Mutating a nanobody against a regucalcin-like protein

Target, a regucalcin-like protein from Marmotini (possibly one domain of it): MGQVEWAAWLDRDKPHNRFNDGKVDTNGRFVAGTMPEASAPGMWEPGQGSLYTLFADRSVVRQLDQLGIHNGLDWSLDHRTLYHVDSLDYSVRAYDYDVQTGGLGSGRHC
Starting nanobody, numbered sequentially along the chain: QVQLVESGGGLAKPGGSLRLSCVATGTSSNFFAMGWYRQAPGKDRELVAEIIGETVLNYADSVKGRFTISRDDAKNAVYLQMSDLKSEDTAVYYCNILRLDTDRSRLGILLYWGQGTRVTVSS

Predicted structure:
């Protein structure tokens, strides 16, 4: 019938990680976060998550690591800032976002 | 299991029009890229048109101004409106979708292909 191919495998060294959420920027880049499965009900190992960008040419870059639990991802109206919510430490971080390249700059607590 | 159902291919005359449709079934999530590729006799498969996210459109140079891609999120569908058809457009057209693997134990970005629909343009 149809065919399925793997375009990318993420977090290969962390076989119990899962995607949480992702969003596409205005230039067709997909930004997605990974997180661990709960090790017990209500318990997650810290520092296991990563944030990735999938580019239009299908290349993948890991932008951030040592993240907890992704619970929100959005850009400012001018797309110069990416906001990331981490539910494991109840933080919101803001990263400079280069709309021309999809790169993230330094992060800061909000 | 995601399945792609293509329709709308067939025989057309030069200068004619066809509209290809592709409907994705067996999924509960939005796709982040949807598009059409084609393979003509004796050639490699090539990108024709794609939509990434909601607004980013890419077209092959050979079809710009003649073909229009669109999507209908309510139907999980992508369409290719082909106008001013030429003999060089003769090919098998494949629907293509990119999505996250939400149903597996390992993390992947998956590329799904349809079976293809044949378009023949001849006088």
């Amino acid at each position: 019938m149809g065919q399925v191919e793997w375009a990318a495998w993420l977090d290969r060294d962390k076989p119990h990680n899962r995607f949480n959420d992702g969003k596409v920027d205005t230039n067709g880049r997909f930004v997605a976060g990974t997180m661990p499965e709960a090790s017990a009900p209500g318990m997650w190992e810290p520092g296991q998550g990563s944030l990735y960008t999938l580019f239009a040419d299908r290349s993948v870059v890991r932008q951030l690591d040592q993240l907890g639990i992704h619970n929100g991802l959005d850009w400012s109206l001018d797309h110069r800032t990416l906001y990331h919510v981490d539910s494991l430490d109840y933080s919101v971080r803001a990263y400079d976002y280069d709309v021309q390249t999809g790169g993230l700059g330094s992060g800061r607590h909000c | 299991q995601v399945q792609l159902v293509e329709s709308g291919g067939g025989l057309a005359k030069p200068g004619g029009s066809l509209r290809l449709s592709c409907v994705a079934t067996g999924t509960s999530s939005n796709f982040f890229a949807m598009g059409w590729y084609r393979q003509a006799p004796g050639k490699d498969r090539e990108l024709v048109a794609e939509i990434i996210g909601e607004t980013v459109l890419n077209y092959a140079d050979s079809v710009k101004g003649r073909f229009t891609i669109s999507r209908d999120d309510a139907k999980n569908a992508v369409y290719l409106q082909m106008s001013d058809l030429k003999s060089e457009d003769t090919a098998v057209y494949y629907c293509n979708i990119l999505r996250l693997d939400t149903d597996r134990s390992r993390l992947g970005i998956l590329l799904y292909w349809g079976q293809g629909t044949r378009v023949t343009v001849s006088s």

Treat every statement about binding here as a prediction, because the structures and the outcomes alike are computed, not measured.

1. Q: The first incumbent, meaning the best design so far, is the starting nanobody. Assess whether its D101Y variant is likely to gain or lose affinity for the target.
A: Likely to gain affinity, and by a large margin. Position 101 is in CDR3. D101 only grazes the target's W6 and F19, while Y101 rests firmly against W6. Nearby, the binder's T102 picks up the target's R18, though W113 gives up its side contact with E5. A plausible reason is that an aromatic ring suits an aromatic neighbor better than a small charged group does. Y101 is carried forward.

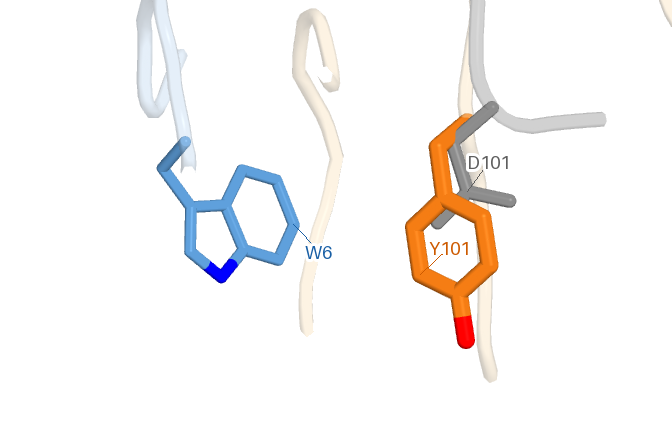
D101Y beside the target's W6, with the old side chain in gray, the new one in orange and the target in blue. The close-ups each come from a single predicted structure, whose polar contacts are dashed; the text counts only contacts that most of the models share.

2. Q: What's the likely effect of F32I, in CDR1?
A: Likely a gain in binding, a clear one. F32 touches the target's F30 and L54, and I32 touches the same two. In CDR2, the contact with the target's G28 passes from V56 to L57. These contacts hardly explain the gain; perhaps the smaller, still greasy side chain simply fits this hydrophobic spot better. I32 joins Y101 in the incumbent.

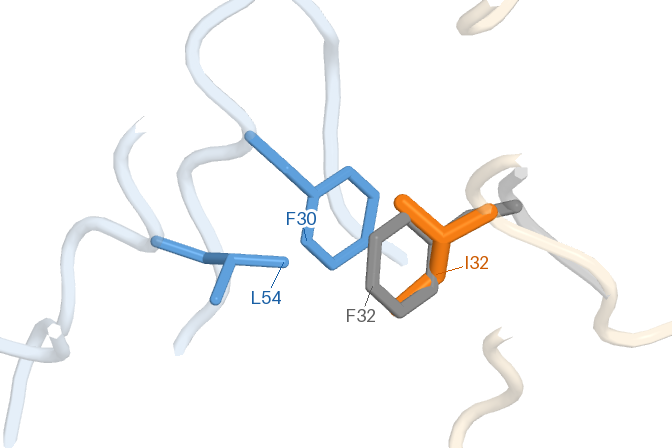
F32I beside the target's F30 and L54.

3. Q: Determine whether the V56F variant, changed in CDR2, retains, exceeds, or falls short of the predicted binding of the incumbent.
A: It retains it, with no clear difference expected. V56 has no settled contact in the incumbent, whereas F56 reaches the target's V24, T26, N27 and G28. The binder's L98 also gains L54, while L57 lets go of G28. Much of the new contact is with a polar loop, which may offer a large greasy ring little reward. The incumbent stays.

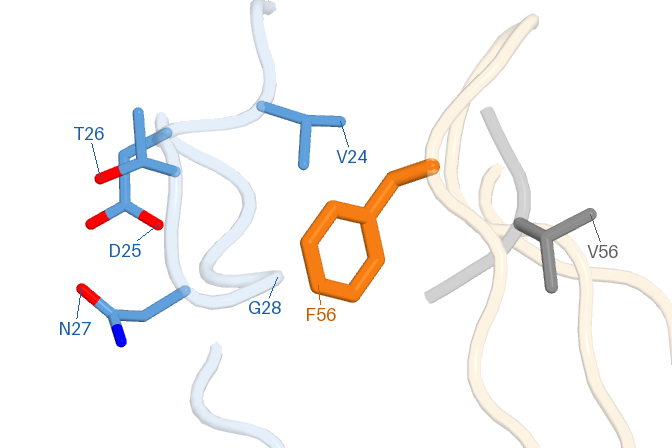
V56F near the target's V24 to G28, with the old binder laid onto the new pose.

4. Q: Is G108Y, in CDR3, likely to strengthen binding?
A: No, it probably weakens it. G108 has no side chain and merely skims the target's W6, A8, W9, L10 and F19. Y108 settles on W6 and W9, but other binder contacts disappear: Y101 with W6, T102 with R18, and L57 with G28. The likely reason is bulk, with the large new ring crowding its neighbors. The mutation is dropped.

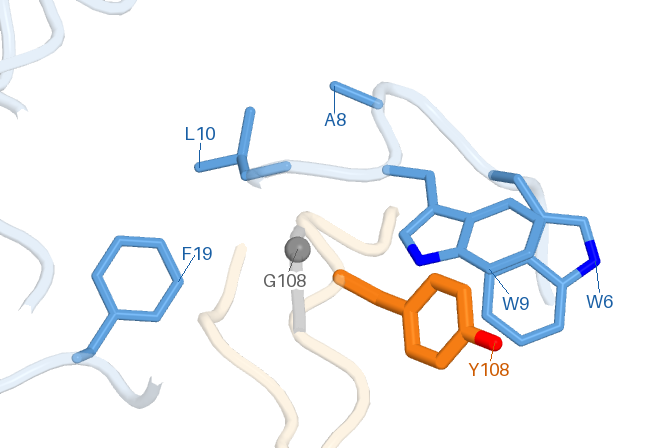
G108Y near the target's W6, A8, W9, L10 and F19.

5. Q: What is the net effect on predicted binding when the incumbent is altered to give the Y101L/L107Y/G108R variant?
A: A net loss in binding, and a large one. All three mutations are in CDR3. L101 loses the target's W6. Y107 keeps the backbone pairing with L10 and adds side-chain hydrogen bonds to the backbone of N17, R18 and F19, but drops D11 and T34. R108 lies on W6 and W9. Elsewhere, the binder's I32 loses L54. Swapping an aromatic ring for leucine beside W6 may contribute, but the trio can't be separated. The incumbent stays.

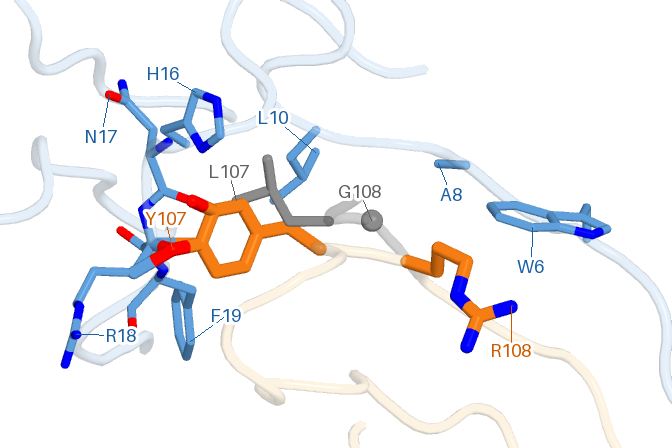
L107Y and G108R near the target's W6, A8, L10 and H16 to F19.

6. Q: What happens to binding in the R106H variant, another CDR3 candidate?
A: It likely stays put. R106 lies against the target's W6 and W9, and H106 does the same, with no other contact changing. Histidine is shorter but has a flat ring of its own, which probably suits these two tryptophans about as well as arginine's longer chain. The incumbent is unchanged.

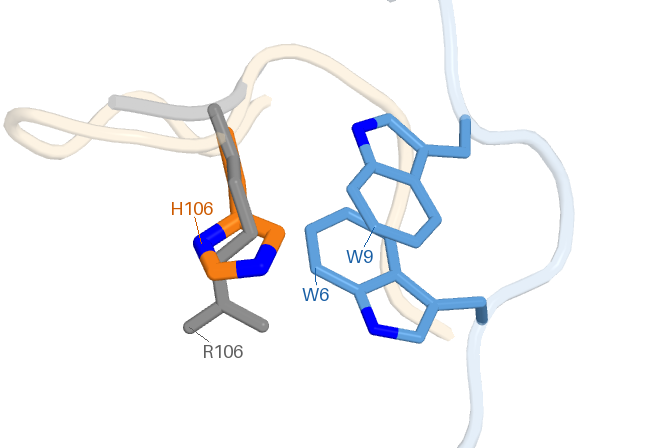
R106H beside the target's W6 and W9.

7. Q: Assess whether the Y101F/L110R/Y112G variant is likely to gain or lose affinity for the target.
A: Likely to lose affinity. F101 still meets the target's W6, and R110 still meets V4 and W6, as L110 does. The visible loss is at 112, where Y112 rests on V4 but G112 hardly reaches it. The binder's L98 gains L54, which doesn't compensate. Removing a whole side chain at 112 is a reasonable suspect, though the three mutations were not tested apart. None is kept.

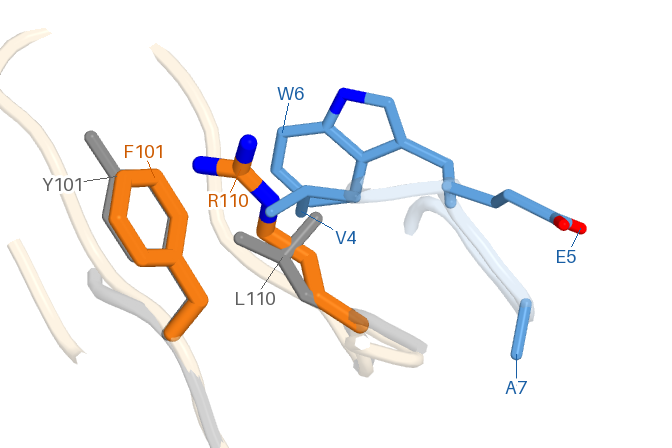
Y101F and L110R near the target's V4, E5, W6 and A7.

8. Q: What's the likely effect of G108L?
A: Likely no real change. L108 contacts the target's W6 and W9, where G108 only skims the surface. Y101 again loses W6, and L57 loses G28, while V56 gains T26 and G28 and L98 gains L54. Leucine is smaller than the tyrosine tried here earlier, which may be why the site tolerates it. Filling the space still brings no predicted benefit, so G108 remains.

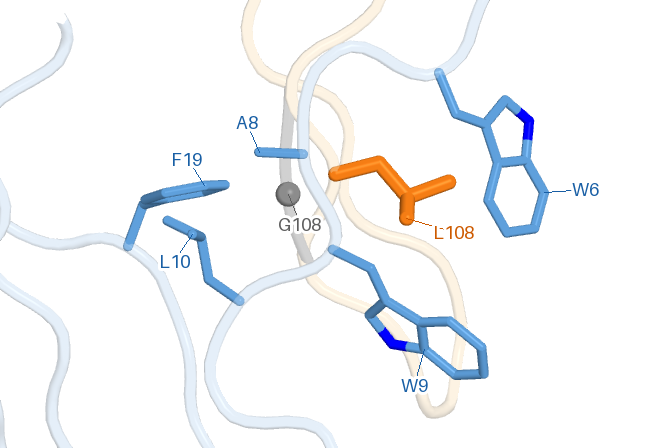
G108L near the target's W6, A8, W9, L10 and F19.

9. Q: Determine whether the S105I variant retains, exceeds, or falls short of the incumbent's predicted binding.
A: It retains it. This CDR3 residue sits at the edge of the interface, and both S105 and I105 come only lightly near the target's P15. The one gain is a hydrogen bond from the backbone of the binder's R104 to the target's H16. With so little contact at 105, the change from polar to greasy probably has little to act on. The incumbent stays.

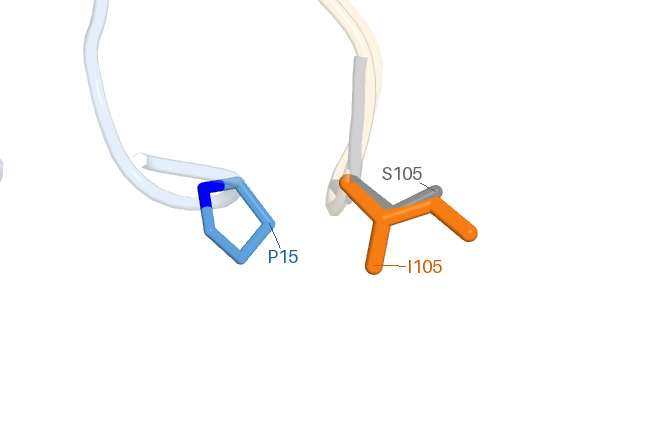
S105I near the target's P15.

10. Q: Is R104Y likely to strengthen binding?
A: No, it's probably neutral. R104 is next door in CDR3, and it makes only slight contact with the target's P15 and H16. Y104 does no more. Swapping a charged chain for an aromatic one likely matters little where neither finds a firm partner. The incumbent stays.

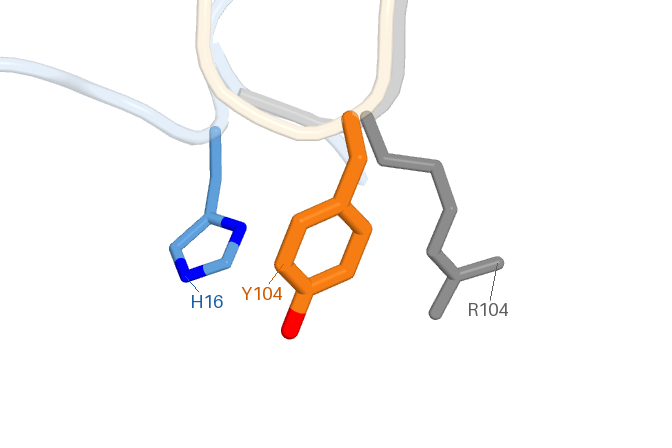
R104Y near the target's H16.

11. Q: What is the net effect on predicted binding when the incumbent is altered to give the L98V/L100M/T102E variant?
A: A net gain in binding, a clear one. In this CDR3 trio, V98 keeps the target's R58 and M100 keeps F19 and F30. E102 trades T102's contact with R18 for a side-chain hydrogen bond to the backbone of F19. The binder's L111 also reaches A7 and R58, and V56 replaces L57 at G28. The new hydrogen bond is the most obvious candidate for a cause, but the gain belongs to the trio. All three mutations are carried forward.

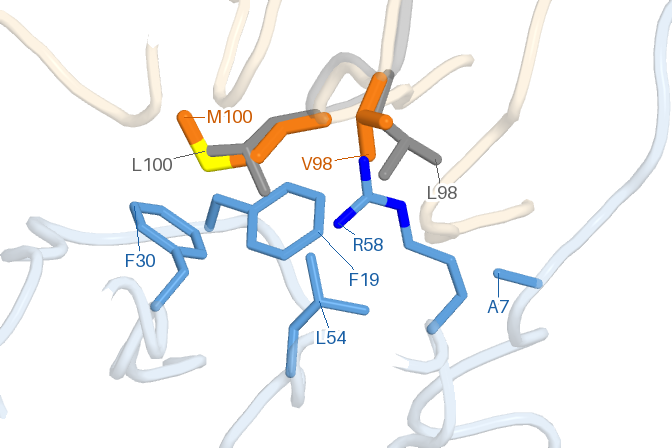
L98V and L100M near the target's A7, F19, F30, L54 and R58.

12. Q: What happens to binding in the I52V variant, changed in CDR2?
A: It likely stays put. I52 touches the target's V24 and G28, and V52 touches both as well. The two side chains are alike in shape and greasiness, so a small trim probably costs nothing here. The incumbent stays.

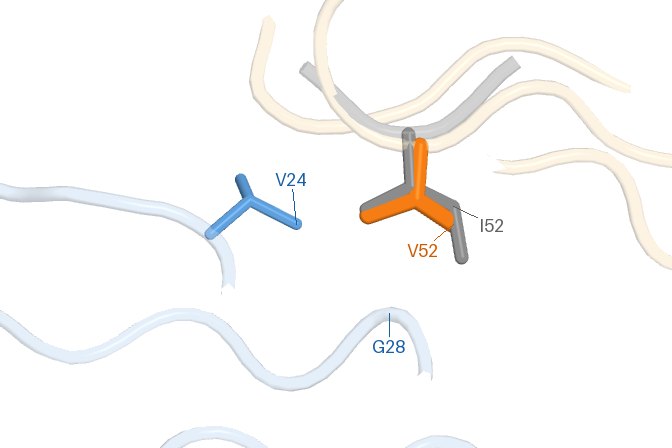
I52V beside the target's V24 and G28.

13. Q: Assess whether the I52N/S105F/L111Q variant is likely to gain or lose affinity for the target.
A: Likely to lose affinity, by a large margin. N52 loses the target's V24 and only brushes the loop around G28. Q111 loses both the backbone pairing with E5 and the firm contacts with E5, A7 and R58. F105 gains a backbone pairing with L10, and V56 loses G28. Polar side chains replacing greasy ones at 52 and 111 may explain the drop, but the shares can't be divided. None is kept.

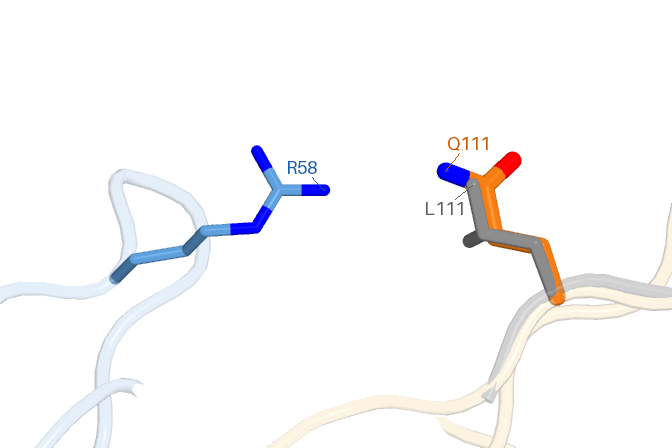
L111Q near the target's R58, with the old binder laid onto the new pose.

14. Q: What's the likely effect of V56F/N58R/M100E?
A: Likely no real change. F56 adds the target's T26 and N27 to the G28 contact that V56 already has. E100 keeps F19 and F30. N58 has no settled contact, and R58 in its place puts a positive charge close to the target's own R58. That repulsion might offset any benefit from the larger F56, but this is a guess about a combined result. The incumbent stays.

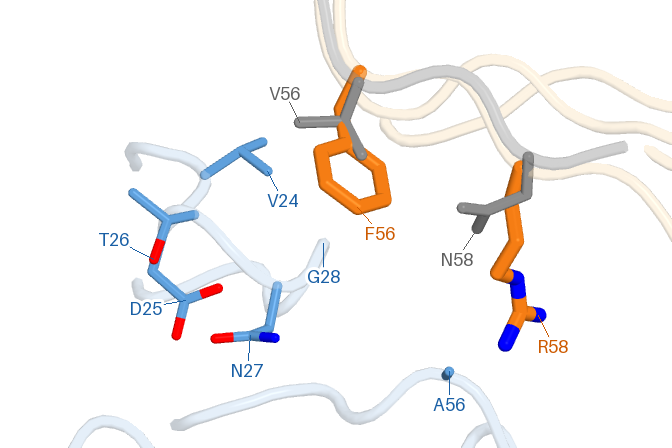
V56F and N58R near the target's V24 to G28 and A56.

15. Q: Determine whether the R106E variant retains, exceeds, or falls short of the incumbent's predicted binding.
A: It retains it. E106 still lies against the target's W6 and W9, despite the reversed charge. The binder's E102 gains contact with R18, and the backbone of R104 forms a hydrogen bond to R18. Since arginine, histidine and glutamate all hold level here, contact with the tryptophans probably matters more than charge. The incumbent stays.

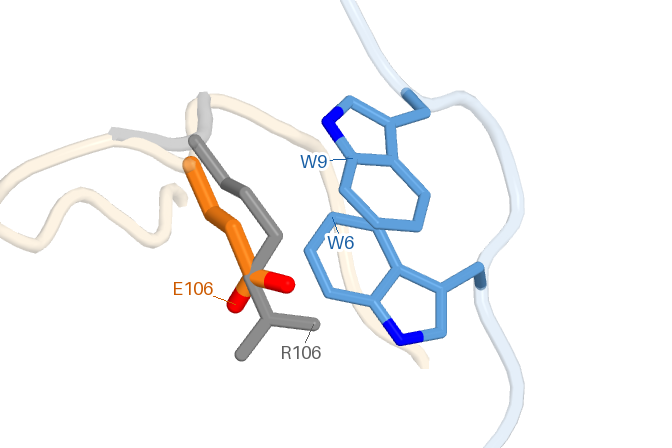
R106E beside the target's W6 and W9.

16. Q: Is M100E, on its own, likely to strengthen binding?
A: No, it's probably neutral. M100 touches the target's F19 and F30, and so does E100, while the binder's I109 adds F19. A charged group beside two phenylalanines might be expected to cost something, yet no cost is predicted, and the contacts don't show why. The incumbent stays.

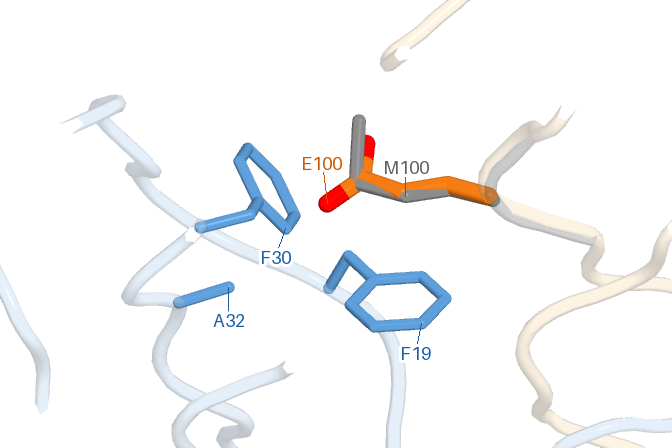
M100E near the target's F19, F30 and A32.

17. Q: What is the net effect on predicted binding when the incumbent is altered to give the Y101G/L111T/Y112D variant?
A: A net loss in binding. G101 no longer holds the target's W6. T111 keeps the backbone pairing with E5 but loses the side contacts with E5, A7 and R58. D112 hardly reaches V4, and I109's new contact with A8 is small return. Less greasy and aromatic surface is the likely reason, shared among three mutations. The incumbent stands.

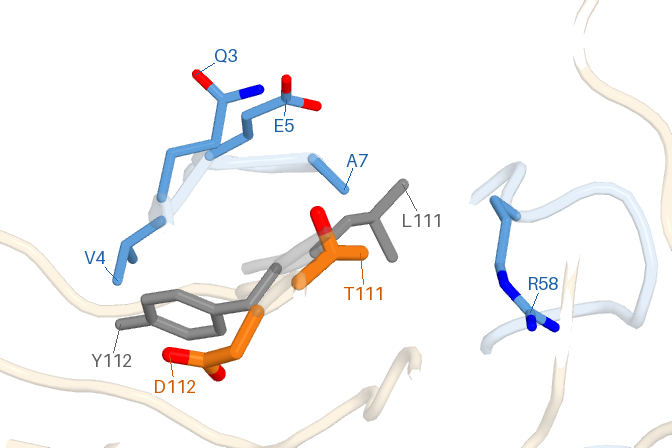
L111T and Y112D near the target's Q3, V4, E5, A7 and R58.

The best design overall is therefore the starting nanobody with F32I, L98V, L100M, D101Y and T102E, predicted to bind far better than the start: QVQLVESGGGLAKPGGSLRLSCVATGTSSNFIAMGWYRQAPGKDRELVAEIIGETVLNYADSVKGRFTISRDDAKNAVYLQMSDLKSEDTAVYYCNIVRMYEDRSRLGILLYWGQGTRVTVSS

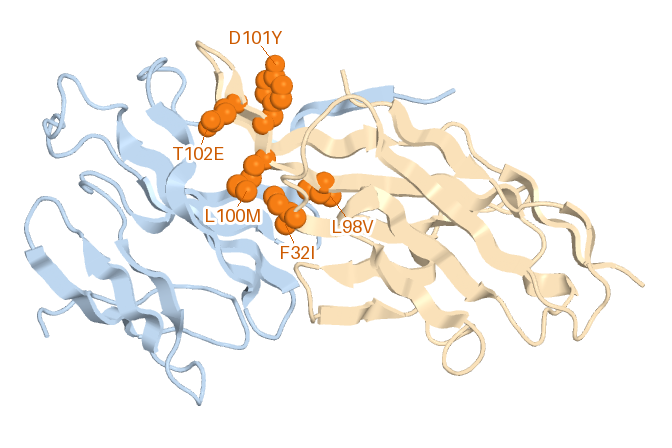
The whole final complex, with the target in pale blue, the binder in pale orange and the side chains that differ from the start as orange spheres.

What this target wants from a binder, as far as the predictions favor it, is a CDR3 that lies along its strands. The backbones of L107, I109, L111 and W113 pair with the target's L10, A7 and A8, E5 and Q3. Around that frame, 101 favors an aromatic side chain against the target's W6: tyrosine beats aspartate on its own, and the trios that put leucine or glycine there both lose. At 106, anything that still covers W6 and W9 seems to serve. Position 108 is best kept small, since leucine is tolerated but tyrosine is not.

Keep 111 greasy and 112 aromatic, with some doubt, because their replacements were only tested in groups. In CDR1, isoleucine is favored over phenylalanine at 32. In CDR2, 52 accepts isoleucine or valine, while asparagine appears only in a trio that loses badly. E50 forms a salt bridge with the target's R58 and was never varied, so keeping it is a sensible default. Glutamate at 102 is worth keeping too, though its gain came as part of a trio.

Avoid bulk at 108, and avoid stripping the side chains that cover W6 and V4. Expect little from changes at 104 or 105, or from a larger side chain at 56: new contact alone is not a predicted gain.